The target was the arginine repressor from Actinomycetota.

Target sequence: MTAPRTRAARLHAITQVLNAQPVRSQAELAHLLSAQGIAVTQATLSRDLVEIGAVRSRAADGSLVYRVNTAPSASTLPTSAQRLERAVSELVLDVQASGNIVVVHTPPGGAQFLASAIDGGEVPGVMGTVAGDDTVLLVSQSPDGGGAVVEYLVSLTTSKGSNL

Starting binder: HHHHYSAAELRRLARRAMEAADTAEGVALYLFYRFVEHVQRLRREEGAAEARRKGRRRLRAYRRYARKLRGEQRRAVRRMIRDAERVLAA

Here is the predicted structure of the unmutated complex.
């Protein structure tokens, strides 16, 4: 333990590392901080990154790197497809269809993010969404199109890049 | 001494959690900031007893959610639940 253990000192060190070199993952950041004698858990790093306003921005080579104090642009943020895949993979507890209505359940507080991601992700055949706190209703354009919407949403959860 | 965030700040932090942090921690942080916002609003608008009752119901739902998860996601959500319990007890 070589650095002060205050939150402010840790956030300062994170900021200095991110400004000094490209960092592409939390694991890489944890390694760099460890080399400076700062041991942090992944949970602590995630909270620290959110609180200092770090974002992952697209570098010239197409990879995502952490940046601080940068106004995000459309080219540096996750795509609508990436947001939708993440939201479905992470927040959907179950999905059921009835005619042209699809009911999706989330953990409490998840529905609004999921509905925004669905709207932005251009899900085929969806007229719109309504979100409560833990429930999203989707309306299919086809009178019997709920099943196709369910199949599409389920297909997003088979993506291997986000869930493990 | 506890930090208190405005409702607008909590919504911004929740969006950042889903956009900036790695997947397992991002969802847990998103749900945590939404929980804090929920409890702070209930305390202000409905009082401490109702905030505790509705907060406990929300924690039970998070525990059910955690049981459906595995690995790092489950650990992150379990840690979030413990932090949320502290928020509710304050």
């Amino acid at each position: 333990m070589t650095a002060p253990r205050t939150r402010a000192a840790r956030l300062h060190a994170i900021t200095q590392v991110l400004n000094a070199q490209p960092v592409r993952s939390q694991a890489e950041l944890a390694h760099l901080l460890s080399a400076q004698g700062i041991a942090v858990t992944q949970a602590t790093l995630s909270r620290d990154l959110v609180e200092i306003g770090a974002v992952r921005s697209r570098a010239a080579d197409g990879s995502l790197v952490y940046r601080v104090n940068t106004a995000p642009s459309a080219s540096t943020l996750p795509t609508s497809a990436q947001r939708l895949e993440r939201a479905v993979s992470e927040l959907v507890l179950d999905v059921q269809a009835s005619g042209n209505i699809v009911v999706v359940h989330t953990p409490p507080g998840g529905a609004q993010f999921l509905a925004s991601a669905i709207d932005g992700g251009e899900v085929p055949g969806v007229m719109g969404t309504v979100a409560g706190d833990d429930t999203v209703l989707l309306v299919s354009q086809s009178p019997d199109g709920g099943g196709a919407v369910v199949e599409y949403l389920v297909s997003l959860t088979t993506s291997k890049g986000s869930n493990l | 001494h506890h930090h208190h965030y405005s409702a607008a700040e909590l919504r911004r932090l929740a969006r950042r959690a889903m956009e900036a942090a790695d997947t397992a921690e991002g969802v847990a942080l998103y749900l945590f900031y939404r929980f804090v916002e929920h409890v702070q609003r209930l305390r202000r608008e409905e009082g401490a007893a109702e905030a505790r009752r509705k907060g406990r119901r929300r924690l039970r739902a998070y525990r059910r959610y955690a049981r459906k998860l595995r690995g790092e996601q489950r650990r992150a959500v379990r840690r979030m639940i413990r932090d949320a319990e502290r928020v509710l007890a304050a």

All structures and outcomes here were computed, by scoring the interfaces of predicted complexes, and none was measured.

The first candidate changed binder leucine 29 to isoleucine and leucine 31 to tyrosine, both in helix 2. Leu29 had rested against the target's Ser46 and Arg47, and Leu31 against its Pro107. The candidate scored far below the starting design, which remained the current lead. The model could not place it reliably, so no contacts explained the drop.

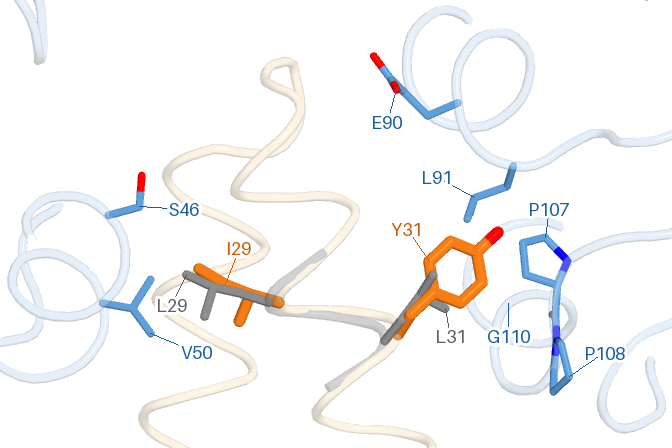
Leucine 31 to tyrosine and leucine 29 to isoleucine, overlaid on the earlier pose, with old side chains gray, new ones orange and target residues, including Ser46 and Pro107, blue. Only one of the repeated predictions is pictured each time, with dashes for its possible hydrogen bonds; only those that persist from model to model count as bonds in the text.

The next candidate combined valine 27 to isoleucine in helix 2, leucine 69 to phenylalanine in a loop, and glutamine 73 to arginine in helix 4. Val27 had touched target Glu90, Gln73 had hydrogen-bonded to it, and Leu69 had no lasting contact. The modelled interface improved, and this became the current lead. In a shifted pose, Ile27 reached target Arg86, Glu90, Leu91 and Phe113, while Phe69 lay against Glu90 and Arg73 formed a salt bridge with it. The larger hydrophobic side chains probably filled the surface better, although no mutation was tested alone.

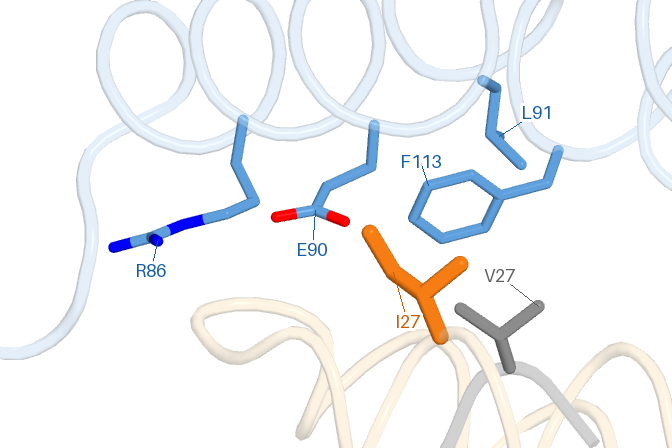
Valine 27 to isoleucine, among target Arg86, Glu90, Leu91 and Phe113.

Methionine 18 to arginine, in helix 1, was paired with arginine 79 to aspartate, in helix 4. Met18 had contacted target Phe113, and Arg79 had grazed target Gln42. The score was essentially unchanged, and neither mutation was kept. Arg18 still met Phe113 and hydrogen-bonded through its backbone to target Arg83, while Asp79 touched target Ala43. These additions apparently counted for little.

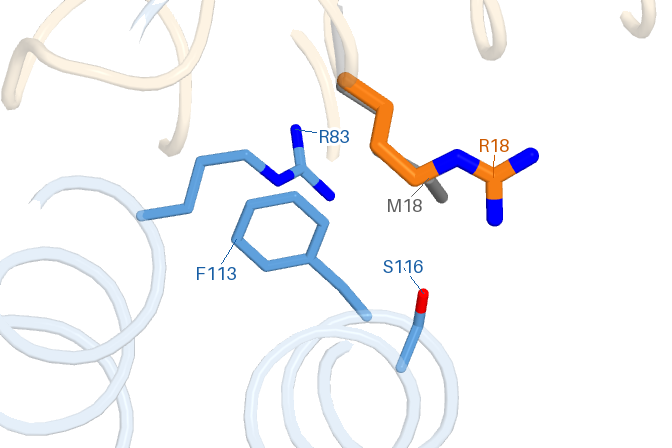
Methionine 18 to arginine, near target Arg83, Phe113 and Ser116.

Alanine 24 to serine, in helix 2, came with lysine 68 to arginine, in helix 3. Ala24 had only brushed target Glu90; Lys68 had leaned on it and hydrogen-bonded to the target backbone at Ser89 and Val92. This candidate was predicted to bind more tightly and became the current lead. Ser24 hydrogen-bonded to Glu90, and Arg68 kept the Val92 bond while lying against target Leu93. The added hydroxyl, the broader arginine or both may have helped.

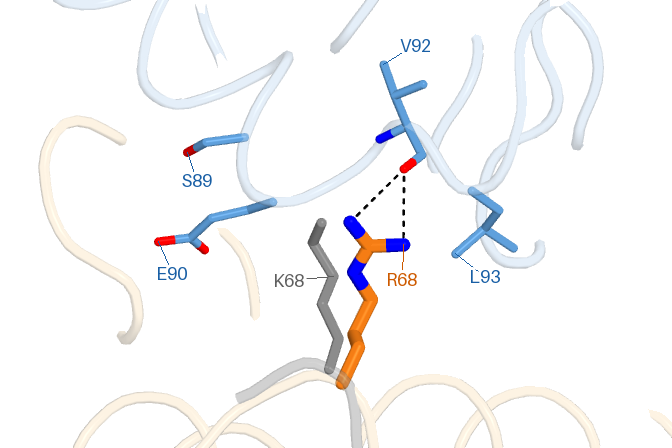
Lysine 68 to arginine, beside target Ser89, Glu90, Val92 and Leu93.

Two helix 1 mutations followed, alanine 14 to arginine and methionine 18 to glutamate. Ala14 had no consistent partner, and Met18 had touched target Phe113. Superior by the score, the pair was carried forward in the current lead. Arg14 made no steady contact, but Glu18 formed a salt bridge with target Arg83, a plausible source of the gain. The pose also moved: binder Leu31 settled against target Leu91 and Pro107, and helix 1 let go of target Val50 and Glu51.

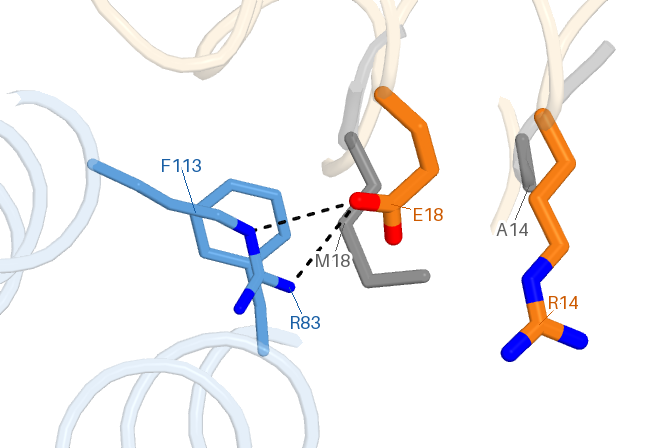
Methionine 18 to glutamate and alanine 14 to arginine, with target Arg83 and Phe113 and the old binder overlaid on the new pose.

Another candidate carried aspartate 22 to glutamate, in a loop, and arginine 58 to methionine, in helix 3. Asp22 had touched target Pro78 and Gln82, its backbone hydrogen-bonding to Arg86. Arg58 had lain on target Pro108 and paired with Asp133. Predicted binding was weaker than for the current lead. Glu22 lost Gln82, and the uncharged Met58 kept Pro108 without the salt bridge. Either loss could have been responsible.

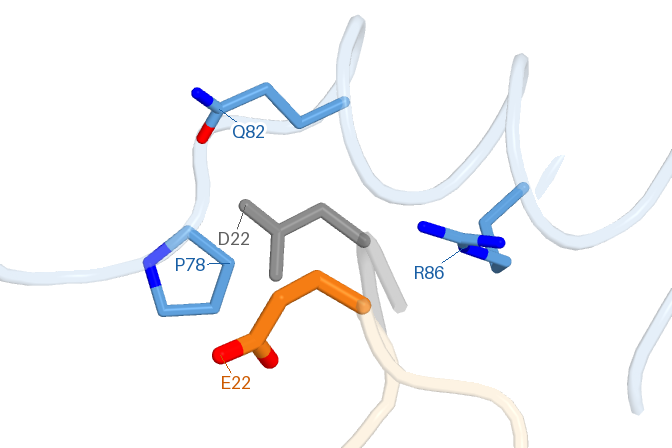
Aspartate 22 to glutamate, near target Pro78, Gln82 and Arg86.

Helix 2 then received isoleucine 27 to leucine, tyrosine 30 to leucine and leucine 31 to glutamate. Ile27 had sat among target Arg86, Glu90, Leu91 and Phe113, with Tyr30 on Phe113 and Leu31 on Leu91 and Pro107. By the model, this candidate was far less likely to bind. No dependable pose emerged, but a charge facing that nonpolar patch was a plausible cause.

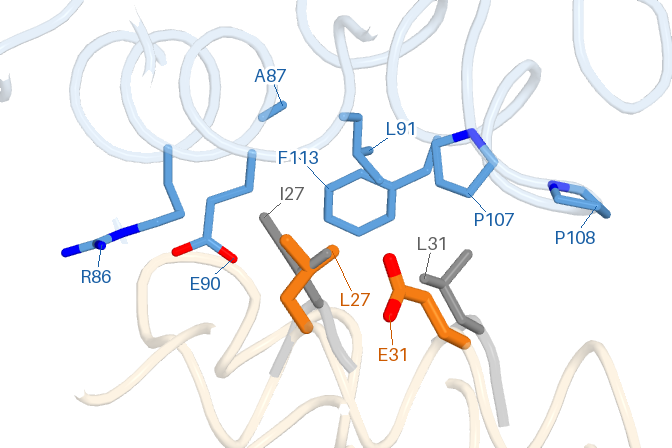
Isoleucine 27 to leucine and leucine 31 to glutamate, overlaid on the earlier pose by target Leu91, Pro107 and Phe113.

Aspartate 22 to alanine was tried with isoleucine 27 to glutamine. Asp22 had met target Pro78, Gln82 and Arg86, and Ile27 the patch around target Leu91 and Phe113. The modelled interface deteriorated. Ala22 preserved the loop's contacts, whereas Gln27 hydrogen-bonded to the Arg86 backbone but lost target Glu90, and binder Leu31 came away from Leu91. A polar group at position 27 seemed the likelier problem.

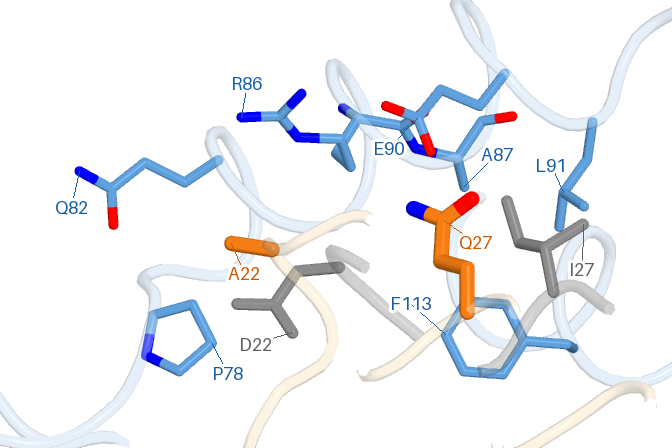
Isoleucine 27 to glutamine and aspartate 22 to alanine, with target Pro78, Arg86, Leu91 and Phe113.

Arginine 12 to tryptophan, in helix 1, accompanied leucine 31 to tyrosine and phenylalanine 69 to tyrosine. Arg12 had no regular contact, Leu31 had touched target Leu91 and Pro107, and Phe69 target Glu90. The result was far inferior to the current lead by the score, and its placement was uncertain. It shared Tyr31 with the first candidate, suggesting that the ring was too bulky there.

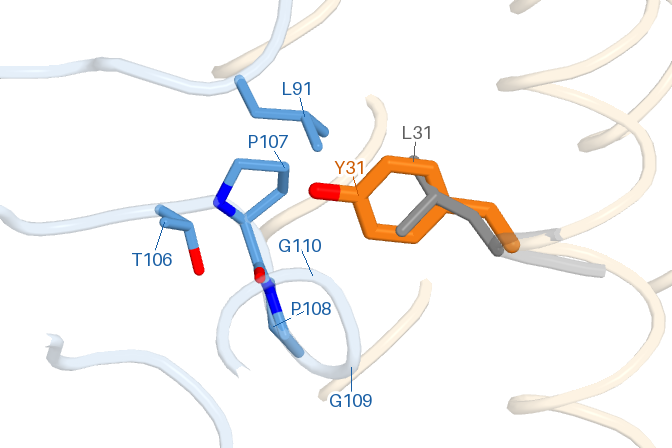
Leucine 31 to tyrosine, overlaid on the earlier pose near target Leu91, Pro107 and Pro108.

Next came arginine 73 to aspartate and, at the binder's C-terminus, alanine 90 to aspartate. Arg73 had paired with target Glu90 while close to the like-charged Arg86; Ala90 had no stable contact. The candidate scored about level with the current lead and was not adopted. Binder Asp90 found no partner, and Asp73 put a negative charge near target Glu90. Relief from repulsion by Arg86 may have offset the lost salt bridge.

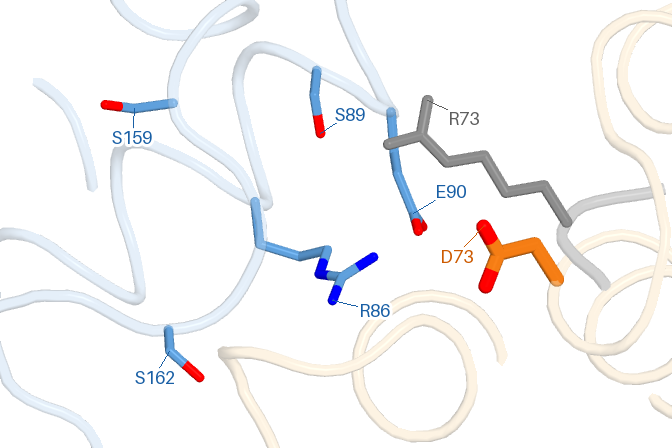
Arginine 73 to aspartate, near target Arg86, Ser89 and Glu90.

Glutamate 18 to aspartate was combined with tyrosine 30 to phenylalanine and arginine 34 to lysine, the latter two in helix 2. Glu18 had paired with target Arg83, and Tyr30 had touched target Phe113. Arg34 had contacted target Gly109, hydrogen-bonded to Gln112 and formed a salt bridge with Asp133. Predicted binding hardly changed, and the current lead stayed. Phe30 retained Phe113 and Lys34 retained Gly109 and Gln112, but both salt bridges disappeared. Neither they nor the tyrosine hydroxyl appeared essential.

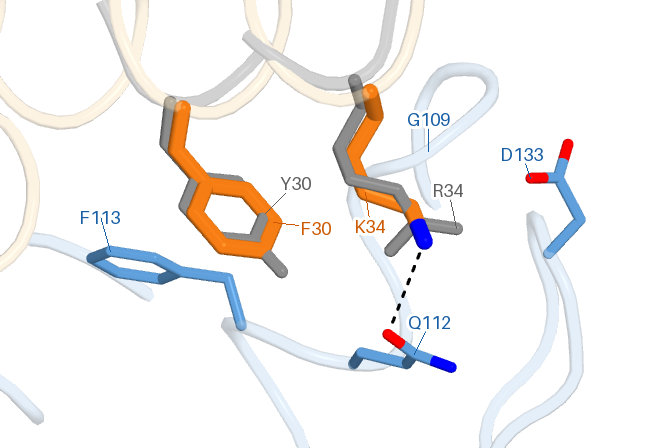
Arginine 34 to lysine and tyrosine 30 to phenylalanine, with target Gly109, Gln112, Phe113 and Asp133.

Alanine 21 to proline, in a loop, went with tyrosine 65 to isoleucine, in helix 3. Ala21 had touched target Arg83 and Phe113. Tyr65 had spanned target Glu90, Leu93 and Pro107, hydrogen-bonding to the Glu90 backbone. The modelled interface deteriorated sharply. Pro21 held no steady contact, Ile65 kept only Leu93 and Pro107, and binder Asp22, Ile27 and Leu31 each lost some packing. Proline may have distorted the loop, and isoleucine lacked tyrosine's reach and hydroxyl.

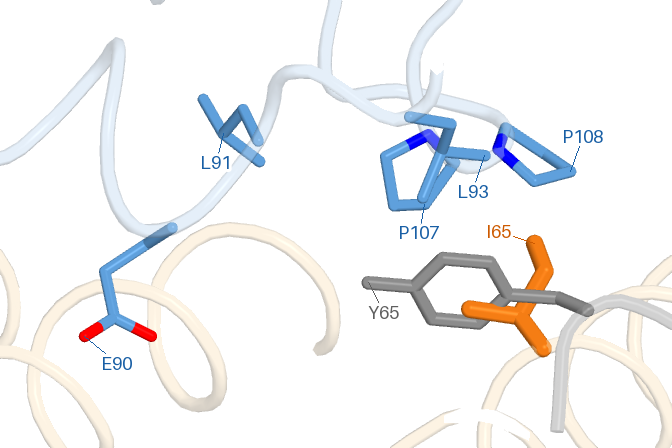
Tyrosine 65 to isoleucine, beside target Glu90, Leu93 and Pro107.

The following candidate had arginine 58 to tyrosine and phenylalanine 69 to lysine. Arg58 had engaged target Pro108 and Asp133, and Phe69 target Glu90. It scored below the current lead. Tyr58 stayed on Pro108 but exchanged the Asp133 salt bridge for a hydrogen bond, while Lys69 added hydrogen bonds to the target backbone at Ser89 and Glu90. As with methionine, losing the charge at position 58 may have been costly.

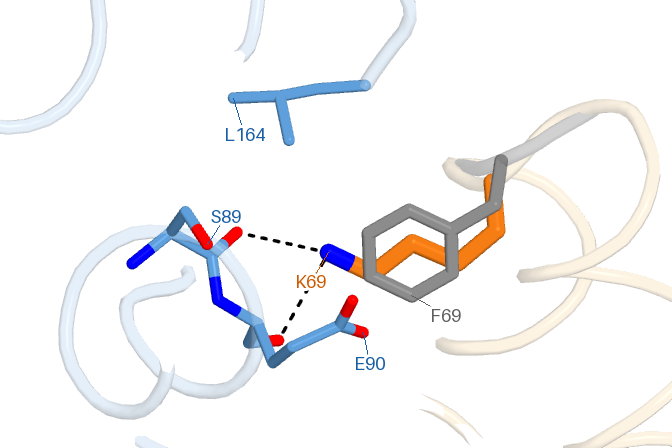
Phenylalanine 69 to lysine, near target Ser89, Glu90 and Leu164.

Glutamate 18 to aspartate, leucine 31 to glutamate and phenylalanine 69 to tyrosine were then made together. On the target, Glu18 had met Arg83, Leu31 had met Leu91 and Pro107, and Phe69 had met Glu90. This candidate was predicted to bind much more weakly, with no trustworthy pose. Since Asp18 had been tolerated earlier, suspicion fell mainly on burying Glu31, though Tyr69 could have contributed.

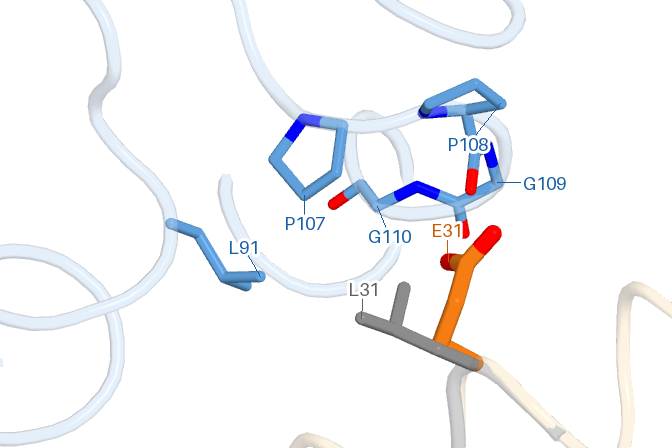
Leucine 31 to glutamate, overlaid on the earlier pose by target Leu91, Pro107 and Gly109.

Aspartate 22 to arginine was joined by tyrosine 30 to histidine and arginine 68 to serine. Asp22 had contacted target Pro78, Gln82 and Arg86, and Tyr30 target Phe113. In the current lead, Arg68 lay against target Leu93 and hydrogen-bonded to its backbone. By the score, the candidate was greatly inferior. Arg22 lost Gln82, His30 kept Phe113 and bonded to the target's Gly109 backbone, and Ser68 merely skimmed target Asn163. Serine was probably too short to hold Leu93, although the other mutations may also have hurt.

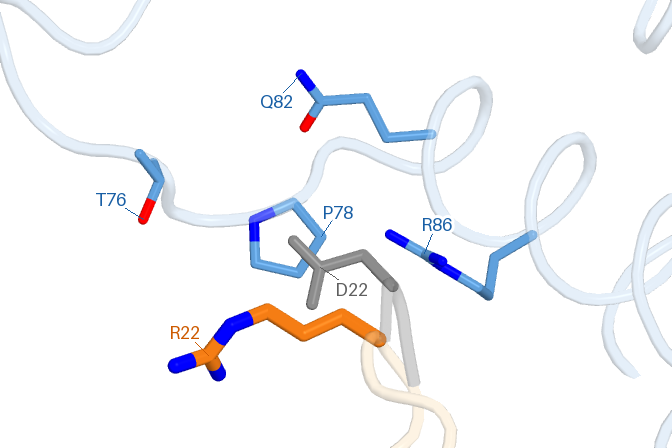
Aspartate 22 to arginine, near target Thr76, Pro78, Gln82 and Arg86.

Isoleucine 27 to histidine was tested with phenylalanine 69 to tyrosine. Both old residues had touched target Glu90, and Ile27 also Arg86, Leu91 and Phe113. The model rated this candidate less likely to bind than the current lead. His27 traded Leu91 for target Ala87, binder Leu31 also lost Leu91, and Tyr69 scarcely reached the target. As with glutamine, a more polar residue at position 27 seemed to loosen the packing around Leu91.

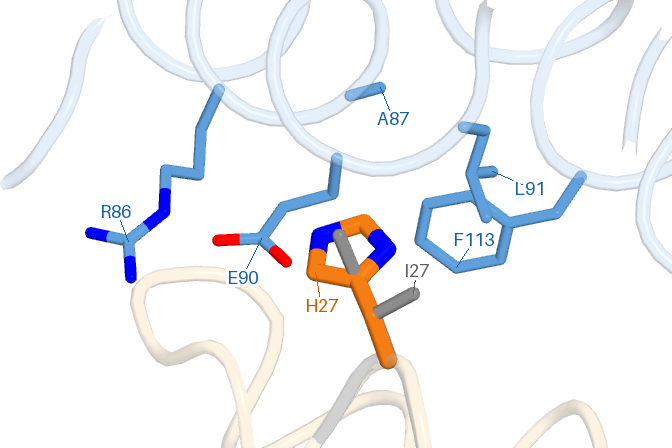
Isoleucine 27 to histidine, among target Arg86, Ala87, Leu91 and Phe113, with the old binder overlaid on the new pose.

Arginine 34 to histidine was paired with arginine 68 to serine. Arg34 had engaged target Gly109, Gln112 and Asp133, and Arg68 target Leu93. The candidate scored far below the current lead. His34 kept only Gly109, and Ser68 had no lasting contact. Both shorter side chains apparently fell short of their hydrogen-bond partners, but their effects could not be separated.

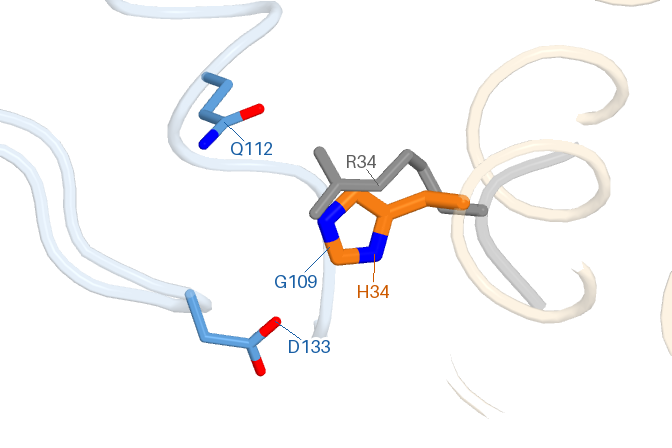
Arginine 34 to histidine, beside target Gly109, Gln112 and Asp133.

The best design overall was the fifth candidate, which scored far above the start and had a confidently predicted interface. It carried the new residues Arg14, Glu18, Ser24, Ile27, Arg68, Phe69 and Arg73.

Its sequence: HHHHYSAAELRRLRRRAEEAADTSEGIALYLFYRFVEHVQRLRREEGAAEARRKGRRRLRAYRRYARRFRGERRRAVRRMIRDAERVLAA

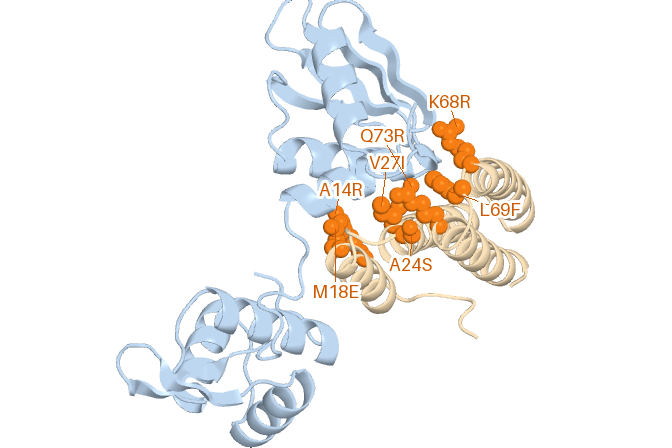
The whole complex, with the target pale blue, the binder pale orange and side chains that differ from the start as orange spheres.

The predictions favored a hydrophobic center on binder helix 2, with Ile27 and Leu31 covering target Leu91, Pro107 and Phe113, and tyrosine or phenylalanine at position 30. On helix 3, they favored keeping Tyr65 across target Glu90, Leu93 and Pro107; binder Ala61 and Tyr62 also covered target Pro108 but were never varied. Around this center, they preferred long, positive side chains: arginine or lysine at 34 for target Gln112, Arg58 for target Asp133, and Arg68 for the target backbone near Leu93. Binder Ser24 and Phe69 by target Glu90, and Glu18 by target Arg83, accompanied gains, although the salt bridges from positions 18, 34 and 73 seemed dispensable.

Because mutations always came in groups, what to avoid remained an inference. The predictions disfavored candidates with tyrosine or glutamate at 31, a polar residue at 27, a neutral one at 58, serine at 68, or proline at 21 together with isoleucine at 65.